The target is a TrmB N-terminal domain-containing transcription regulator from unclassified Theionarchaea, possibly a single domain of the protein. Its site is a largely helical surface of nonpolar side chains, accompanied by glutamates and lysines.

Target sequence: MRFLMNENLCSKLQIDKMDEDRLLACLLSLNELESTVLFYLFSHPGSTTKEIAQAVDRHRSTIQKALEQLLSQGLALRKANSLSRGYAYTYAAISKKELKKSIVEDVKEWCKIIEEKLIA

Starting minibinder, 64 residues: SPEQEKREFIDVYKEGVKLMNDTNERIQKSGKISKKHKKLAKRIFKRFKKYLKKFIKRTIAAIQ

The two are predicted to dock like this:
Amino acid sequence: MRFLMNENLCSKLQIDKMDEDRLLACLLSLNELESTVLFYLFSHPGSTTKEIAQAVDRHRSTIQKALEQLLSQGLALRKANSLSRGYAYTYAAISKKELKKSIVEDVKEWCKIIEEKLIA
Amino acid sequence: SPEQEKREFIDVYKEGVKLMNDTNERIQKSGKISKKHKKLAKRIFKRFKKYLKKFIKRTIAAIQ
């Protein structure tokens, strides 16, 4: 899980071709909206896209993109819930235990990448 | 308990800051890293500590 880094972007770039802003963008995982959605899900597990969009005051399509990013980073989970006419997705953040572990692991990897890029 | 979880996230923040500070100290003492890159490392770690602090603070605020 890589919530503090965009590992795909970082692995493709060289430090001598980066300015400070690009290096920081490479190493930061979530934008402001994605972080806001994540923290909403900690407080409101089992929310639908509609509920999140209303709470954060953003269009559903914009929230869906943020949720896709959180899912791809392994920070959120999706559950399909049976309804009388089809299904509805609900979302939750990963467990607090998993988040604590992920933060420490990501900071370690982050430090390794910075040191490697600057020394090499 | 919620209070214990809050304390554990504070400990995670402190551990993250220690890891970053130890790494920056190694970078500053290195004879193989340019003065330009040493300055860049200081700015990057300053911003990363700020980001981590904000993230941990928001996580703690979300604990019930």

The binder's first helix lies along target residues K96 to L118, while its second reaches target E20, L24, L28 and F39. Every structure and binding effect here is predicted from computer models, and none is measured. Each candidate makes substitutions in the running best, initially the starting binder.

Does I44→V strengthen predicted binding to the target?

Result: No, predicted binding stays about the same. In the second helix, isoleucine rests against target L23 and L24. Valine, one carbon smaller, keeps L23 and trades L24 for target E20 and W110, apparently an even exchange. The running best is unchanged.

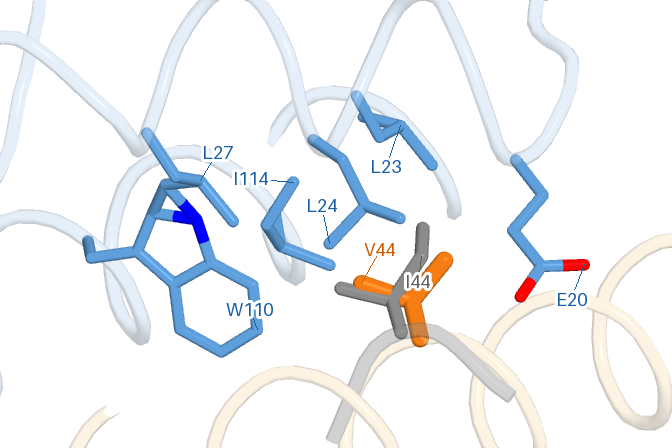
I44→V near target L23, L24 and W110, with the old side chain gray, the new one orange and target residues blue. Only one of the repeated predictions is pictured each time, with dashes for its possible hydrogen bonds; the text follows the consensus of the predictions, so the two can differ.

Is the G16→P variant expected to bind less well than the running best?

Result: No, comparable binding is expected. Glycine in the first helix only grazes target V107, whereas proline meets I103, V104 and V107. However, binder F9 loses target K96 and L99, and proline tends to strain helices, either of which may cancel the gain. Glycine stays.

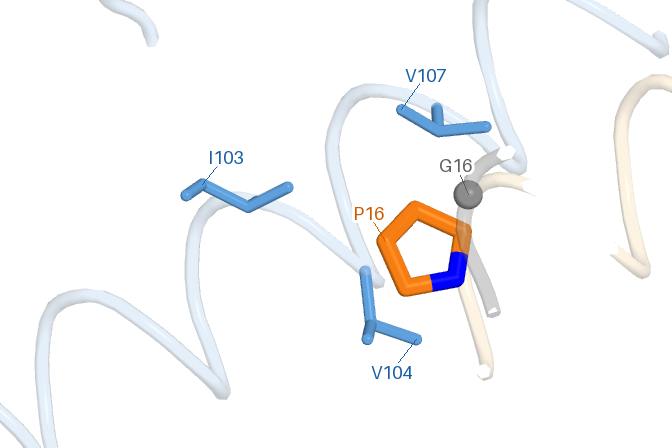
G16→P beside target I103, V104 and V107.

Is the L19→M + F55→L variant a weaker or stronger partner for the target?

Result: Neither, by prediction. Methionine in the first helix keeps leucine's contacts with target V107 and K108. In the second helix, the smaller side chain at 55 retains target F3, F39 and I103 but gives up L38 and L99. Both positions seem to allow some nonpolar variation, and the pair is set aside.

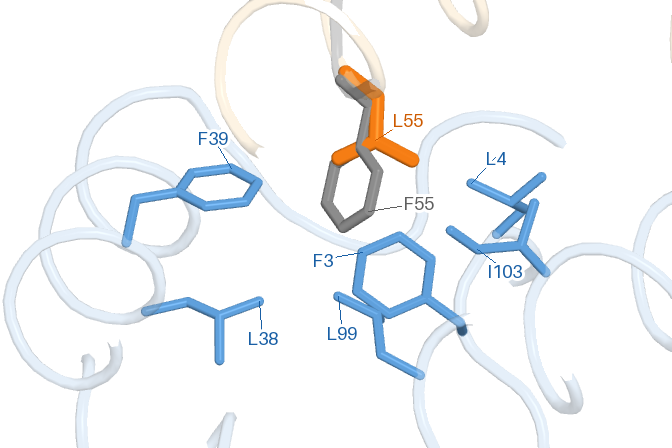
F55→L among target F3, L38, F39, L99 and I103.

Does M20→Y + L52→F strengthen modelled binding?

Result: No, predicted binding gets weaker, and the pair is dropped. Binder M20 lies against target V107, W110 and C111, but tyrosine keeps only V107. Phenylalanine at 52 firms up light contacts with target I103 and V107, while binder F55 loses target L99. Rigid rings may fit poorly here, though neither substitution can be blamed alone.

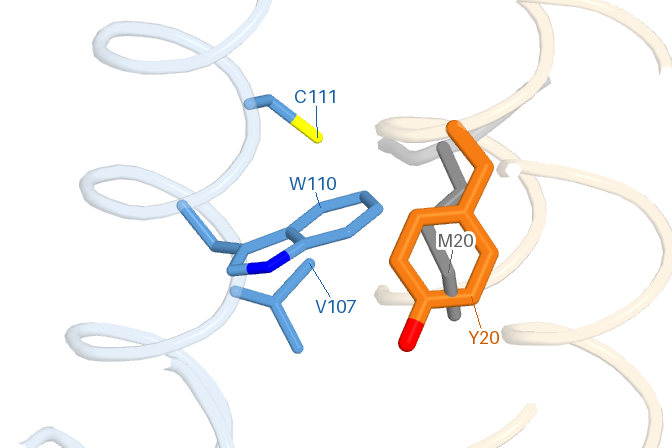
M20→Y beside target V107, W110 and C111.

Would the A62→T variant be expected to bind less well?

Result: No; better binding is predicted. At the end of the second helix, alanine merely brushes target F39, F42 and S43. Threonine settles against F42 and hydrogen-bonds to target K96, which binder T59 now also touches. Having both a methyl and a hydroxyl probably suits this mixed aromatic and polar patch. This candidate becomes the running best.

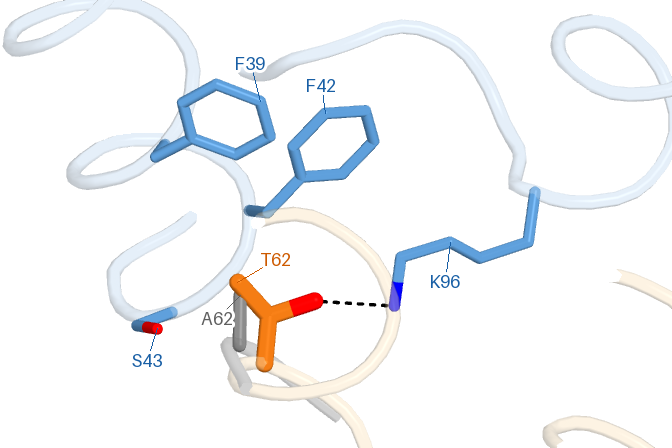
A62→T with target F39, F42, S43 and K96.

Is the E15→V + R43→H variant a weaker or stronger partner?

Result: Apparently neither, in the models. Valine touches target V104 as glutamate does. Histidine at 43 hardly reaches target E20, forfeiting arginine's salt bridge. That bridge may be worth little, or valine may compensate for it. Neither substitution is kept.

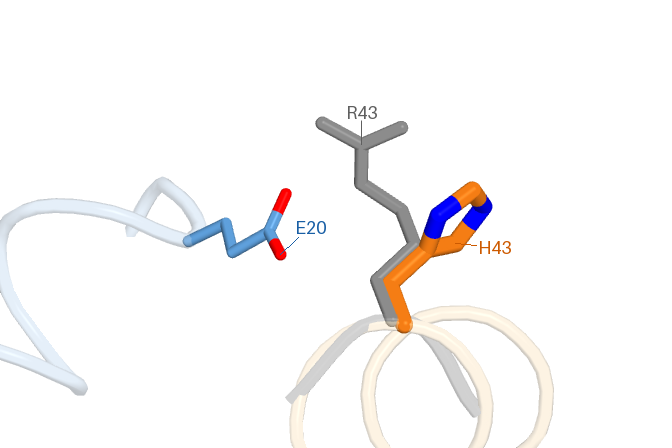
R43→H next to target E20.

Does R26→E + F48→R tighten the binder's modelled hold?

Result: No, predicted binding is weaker. At 26, a salt bridge with target E115 gives way to two neighbouring negative charges. At 48, phenylalanine contacts target L24, L27, L28, W110 and I114. Arginine keeps L27 and W110 of these, and adds hydrogen bonds to target S29 and the backbone of L4 and L27. Repulsion and a charge in a greasy patch are both plausible costs. The pair is discarded.

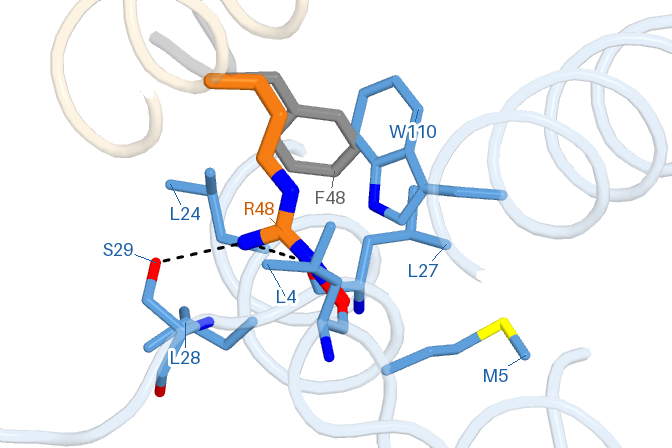
F48→R among target L4, L24, L27, L28, S29 and W110.

Is E5→W + I56→V predicted to bind less well than the running best?

Result: Yes, it is expected to show weaker binding, so both substitutions are left behind. Early in the first helix, tryptophan extends glutamate's contact with target K96 to K97 and K100. Valine at 56 loses a faint contact with target I103. Binder T59 no longer touches K96 and T62 loses its hydrogen bond there, which may outweigh the added packing.

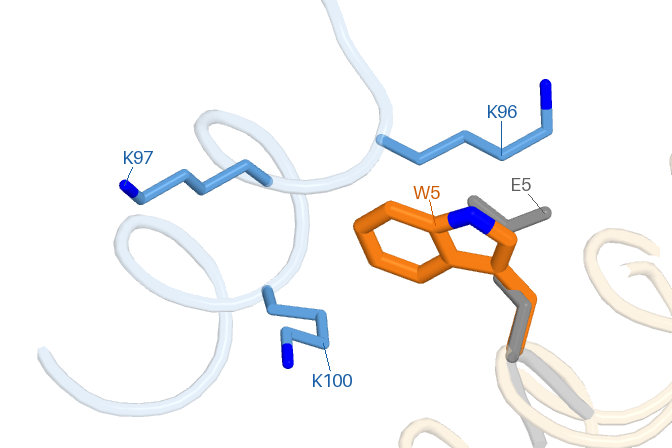
E5→W beside target K96, K97 and K100.

Is the L52→A variant a weaker or stronger partner?

Result: Weaker, the prediction suggests. This second-helix leucine only skims target I103 and V107, and alanine makes no lasting contact. Binder M20 also loses V107, so leucine may matter by supporting its neighbours at the interface. It is retained.

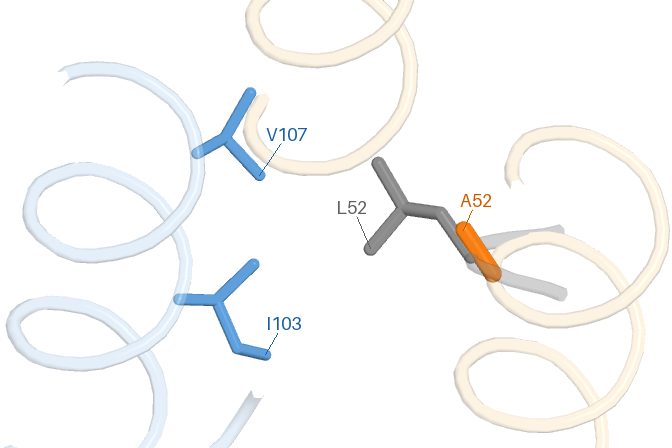
L52→A near target I103 and V107.

Does L19→I + Y51→F strengthen predicted binding?

Result: No, computed binding is about level. Isoleucine adds target C111 to the existing V107 and K108 contacts, while binder F45 loses target I114. Phenylalanine at 51 meets target L4 and L28 just as tyrosine does, suggesting that the ring matters more than the hydroxyl. The running best stands.

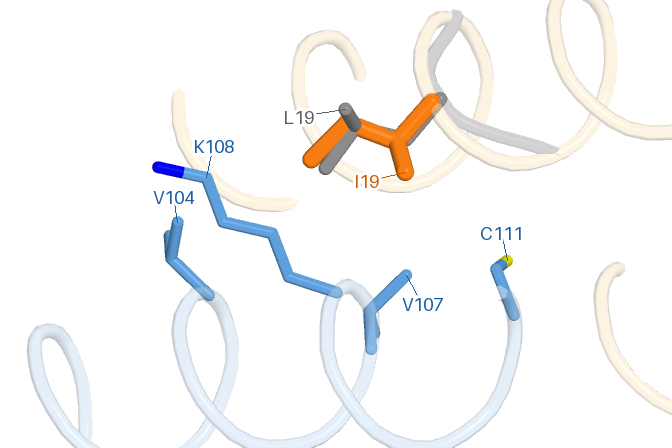
L19→I with target V107, K108 and C111.

Would the F45→V + I56→Y variant be expected to bind less well?

Result: Yes, predicted binding is far weaker. Position 45, in the second helix, shifts from target I114 to W110, and tyrosine at 56 loses isoleucine's light touch on target I103. Binder M20 parts from target V107 and C111, and binder E5 from target K96. This hints at a wider disturbance of packing, to which either substitution could contribute. Both are rejected.

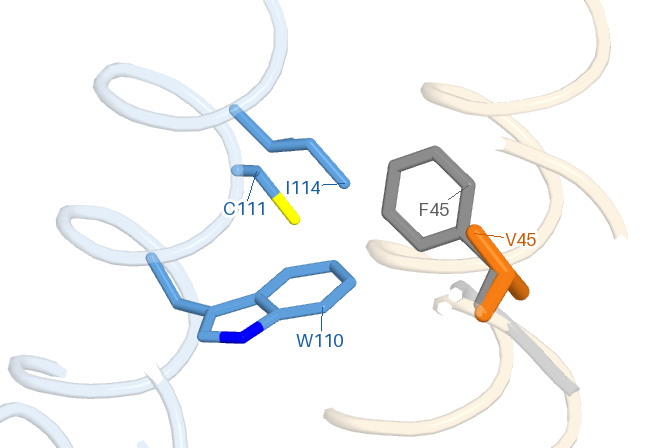
F45→V near target W110, C111 and I114.

Is the K54→N variant a weaker or stronger partner?

Result: Neither, as modelled. Lysine in the second helix forms a salt bridge with target E32, while the shorter, neutral asparagine has no stable contact. Binder R58 also loses target S35. The bridge appears dispensable, although lysine remains in place.

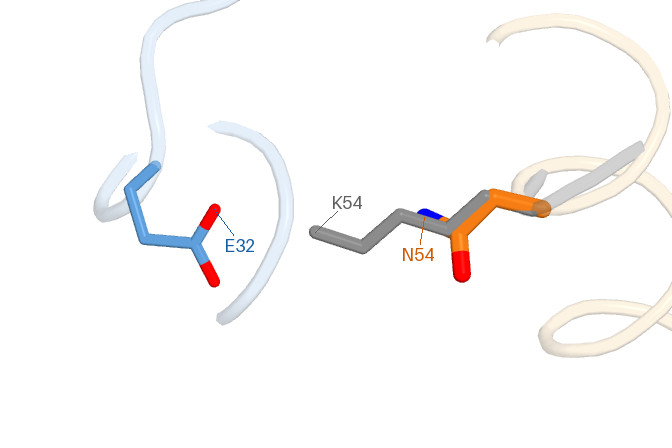
K54→N next to target E32.

Does T23→K improve computed binding?

Result: No, predicted binding hardly moves. Lysine preserves threonine's first-helix contacts with target C111 and E115 and adds a salt bridge to E115, while binder R58 loses target S35. The cost of taking charged groups out of water may offset the new bridge. Threonine stays.

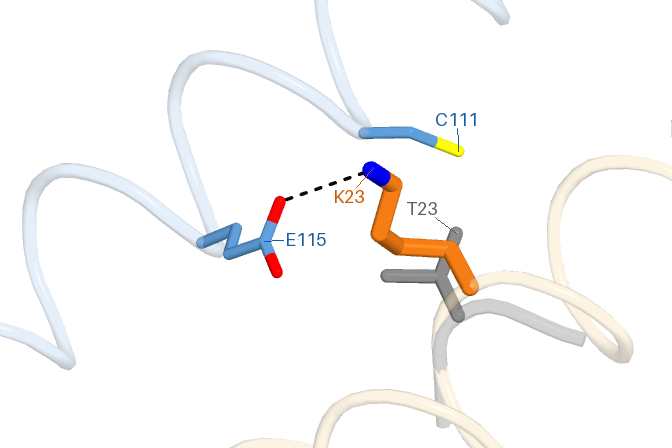
T23→K beside target C111 and E115.

Is the F45→W variant predicted to bind less well?

Result: No, similar binding is expected. Tryptophan keeps target I114 and adds C111, but binder M20 loses C111 and binder I44 loses target L24. The larger ring seems to redistribute packing without net gain, and it is not adopted.

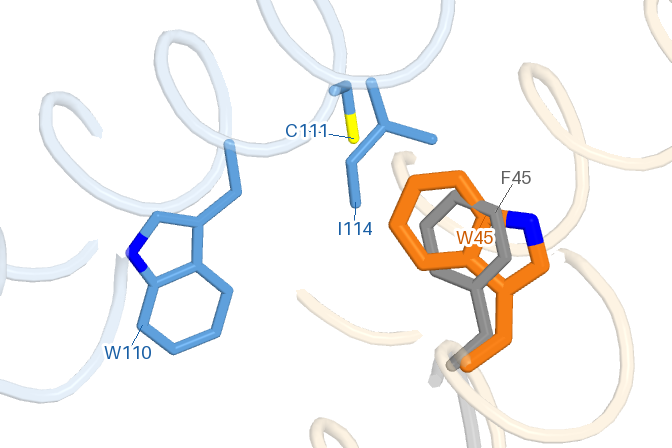
F45→W near target W110, C111 and I114.

Is the R58→T variant a weaker or stronger partner?

Result: Weaker, it appears from the models. Late in the second helix, arginine stretches across target S35 and F39, whereas threonine reaches only F39. Other candidates lose the S35 contact harmlessly, so that alone does not explain the drop; threonine's shorter reach or poorer fit in a helix may contribute. Arginine is kept.

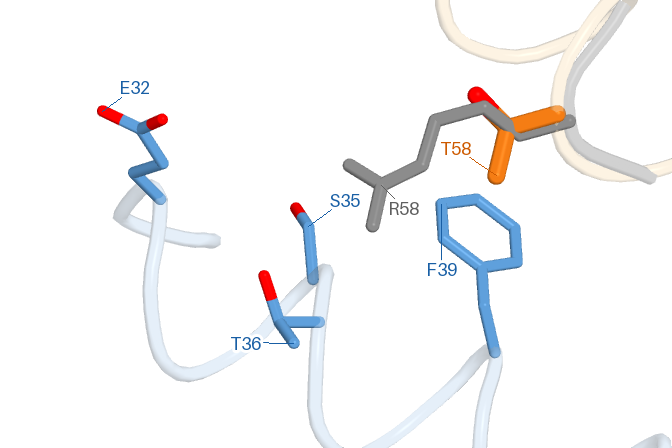
R58→T with target E32, S35, T36 and F39.

Does L19→I on its own strengthen modelled binding?

Result: No, predicted binding stays about the same. Isoleucine again holds target V107 and K108 and adds C111. Position 19 seems content with various medium-sized nonpolar side chains, and leucine remains.

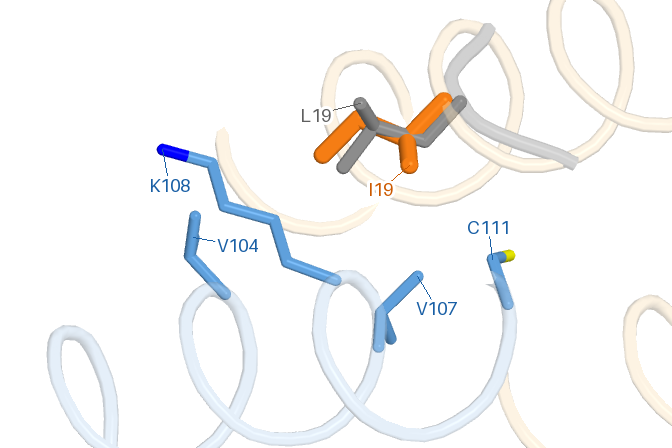
L19→I beside target V104, V107, K108 and C111.

Would the H37→K + F48→L variant be expected to bind less well?

Result: No; better binding is predicted. Early in the second helix, histidine touches target L118, and the longer lysine reaches I15 as well. Leucine at 48 gives up target I114 but keeps L24, L27, L28 and W110. Lysine's reach or leucine's compact fit could be responsible, as the two are not tested separately. Both are carried forward.

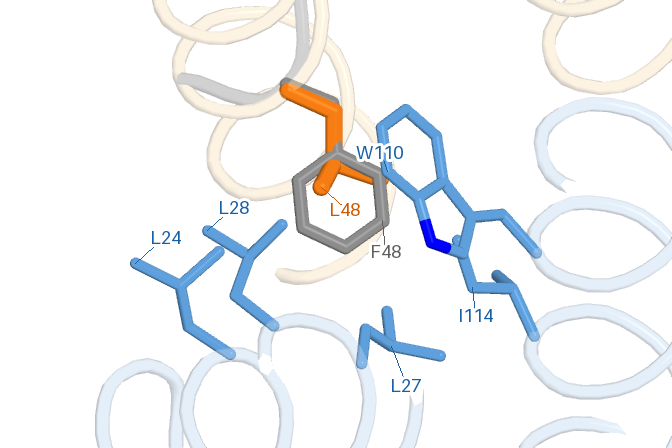
F48→L among target L24, L27, L28, W110 and I114.

The best design overall carries H37→K + F48→L + A62→T and is predicted to bind far better than the start.

Final sequence: SPEQEKREFIDVYKEGVKLMNDTNERIQKSGKISKKKKKLAKRIFKRLKKYLKKFIKRTIATIQ

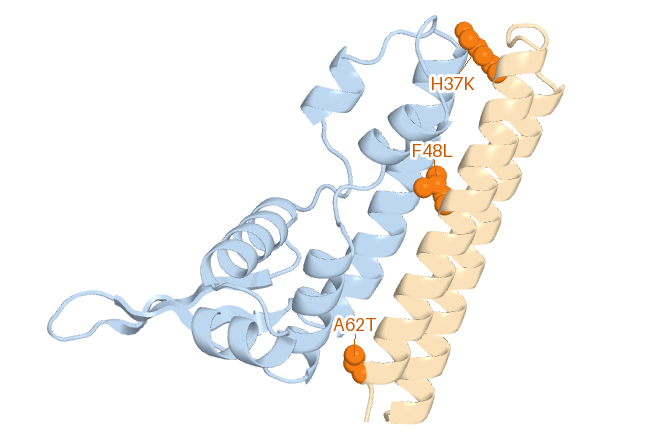
The final complex, with the target pale blue, the binder pale orange and the side chains of H37→K + F48→L + A62→T as orange spheres.

For this target, the predictions favor a broad nonpolar face. Binder F9, V12, L19 and M20 follow the target helix from K96 to C111, while binder I44, L48, Y51 and F55 cover the target's leucine patch and F39. Position 48 does well with leucine, 45 accepts either phenylalanine or tryptophan, and 19, 44 and 55 tolerate modest nonpolar changes. Position 52 prefers leucine to alanine despite little direct contact.

Around that face, the models favor threonine at 62, which engages target F42 and K96, arginine at 58, and lysine at 37 in company with L48. Adding or removing a single salt bridge at 23 or 54 matters little. The predictions argue against shortening 52 or 58. On the less certain evidence of paired substitutions, they also discourage an acid facing target E115, a charge at 48, a small side chain at 45, replacing I56, and bulky rings at 5, 20 or 52.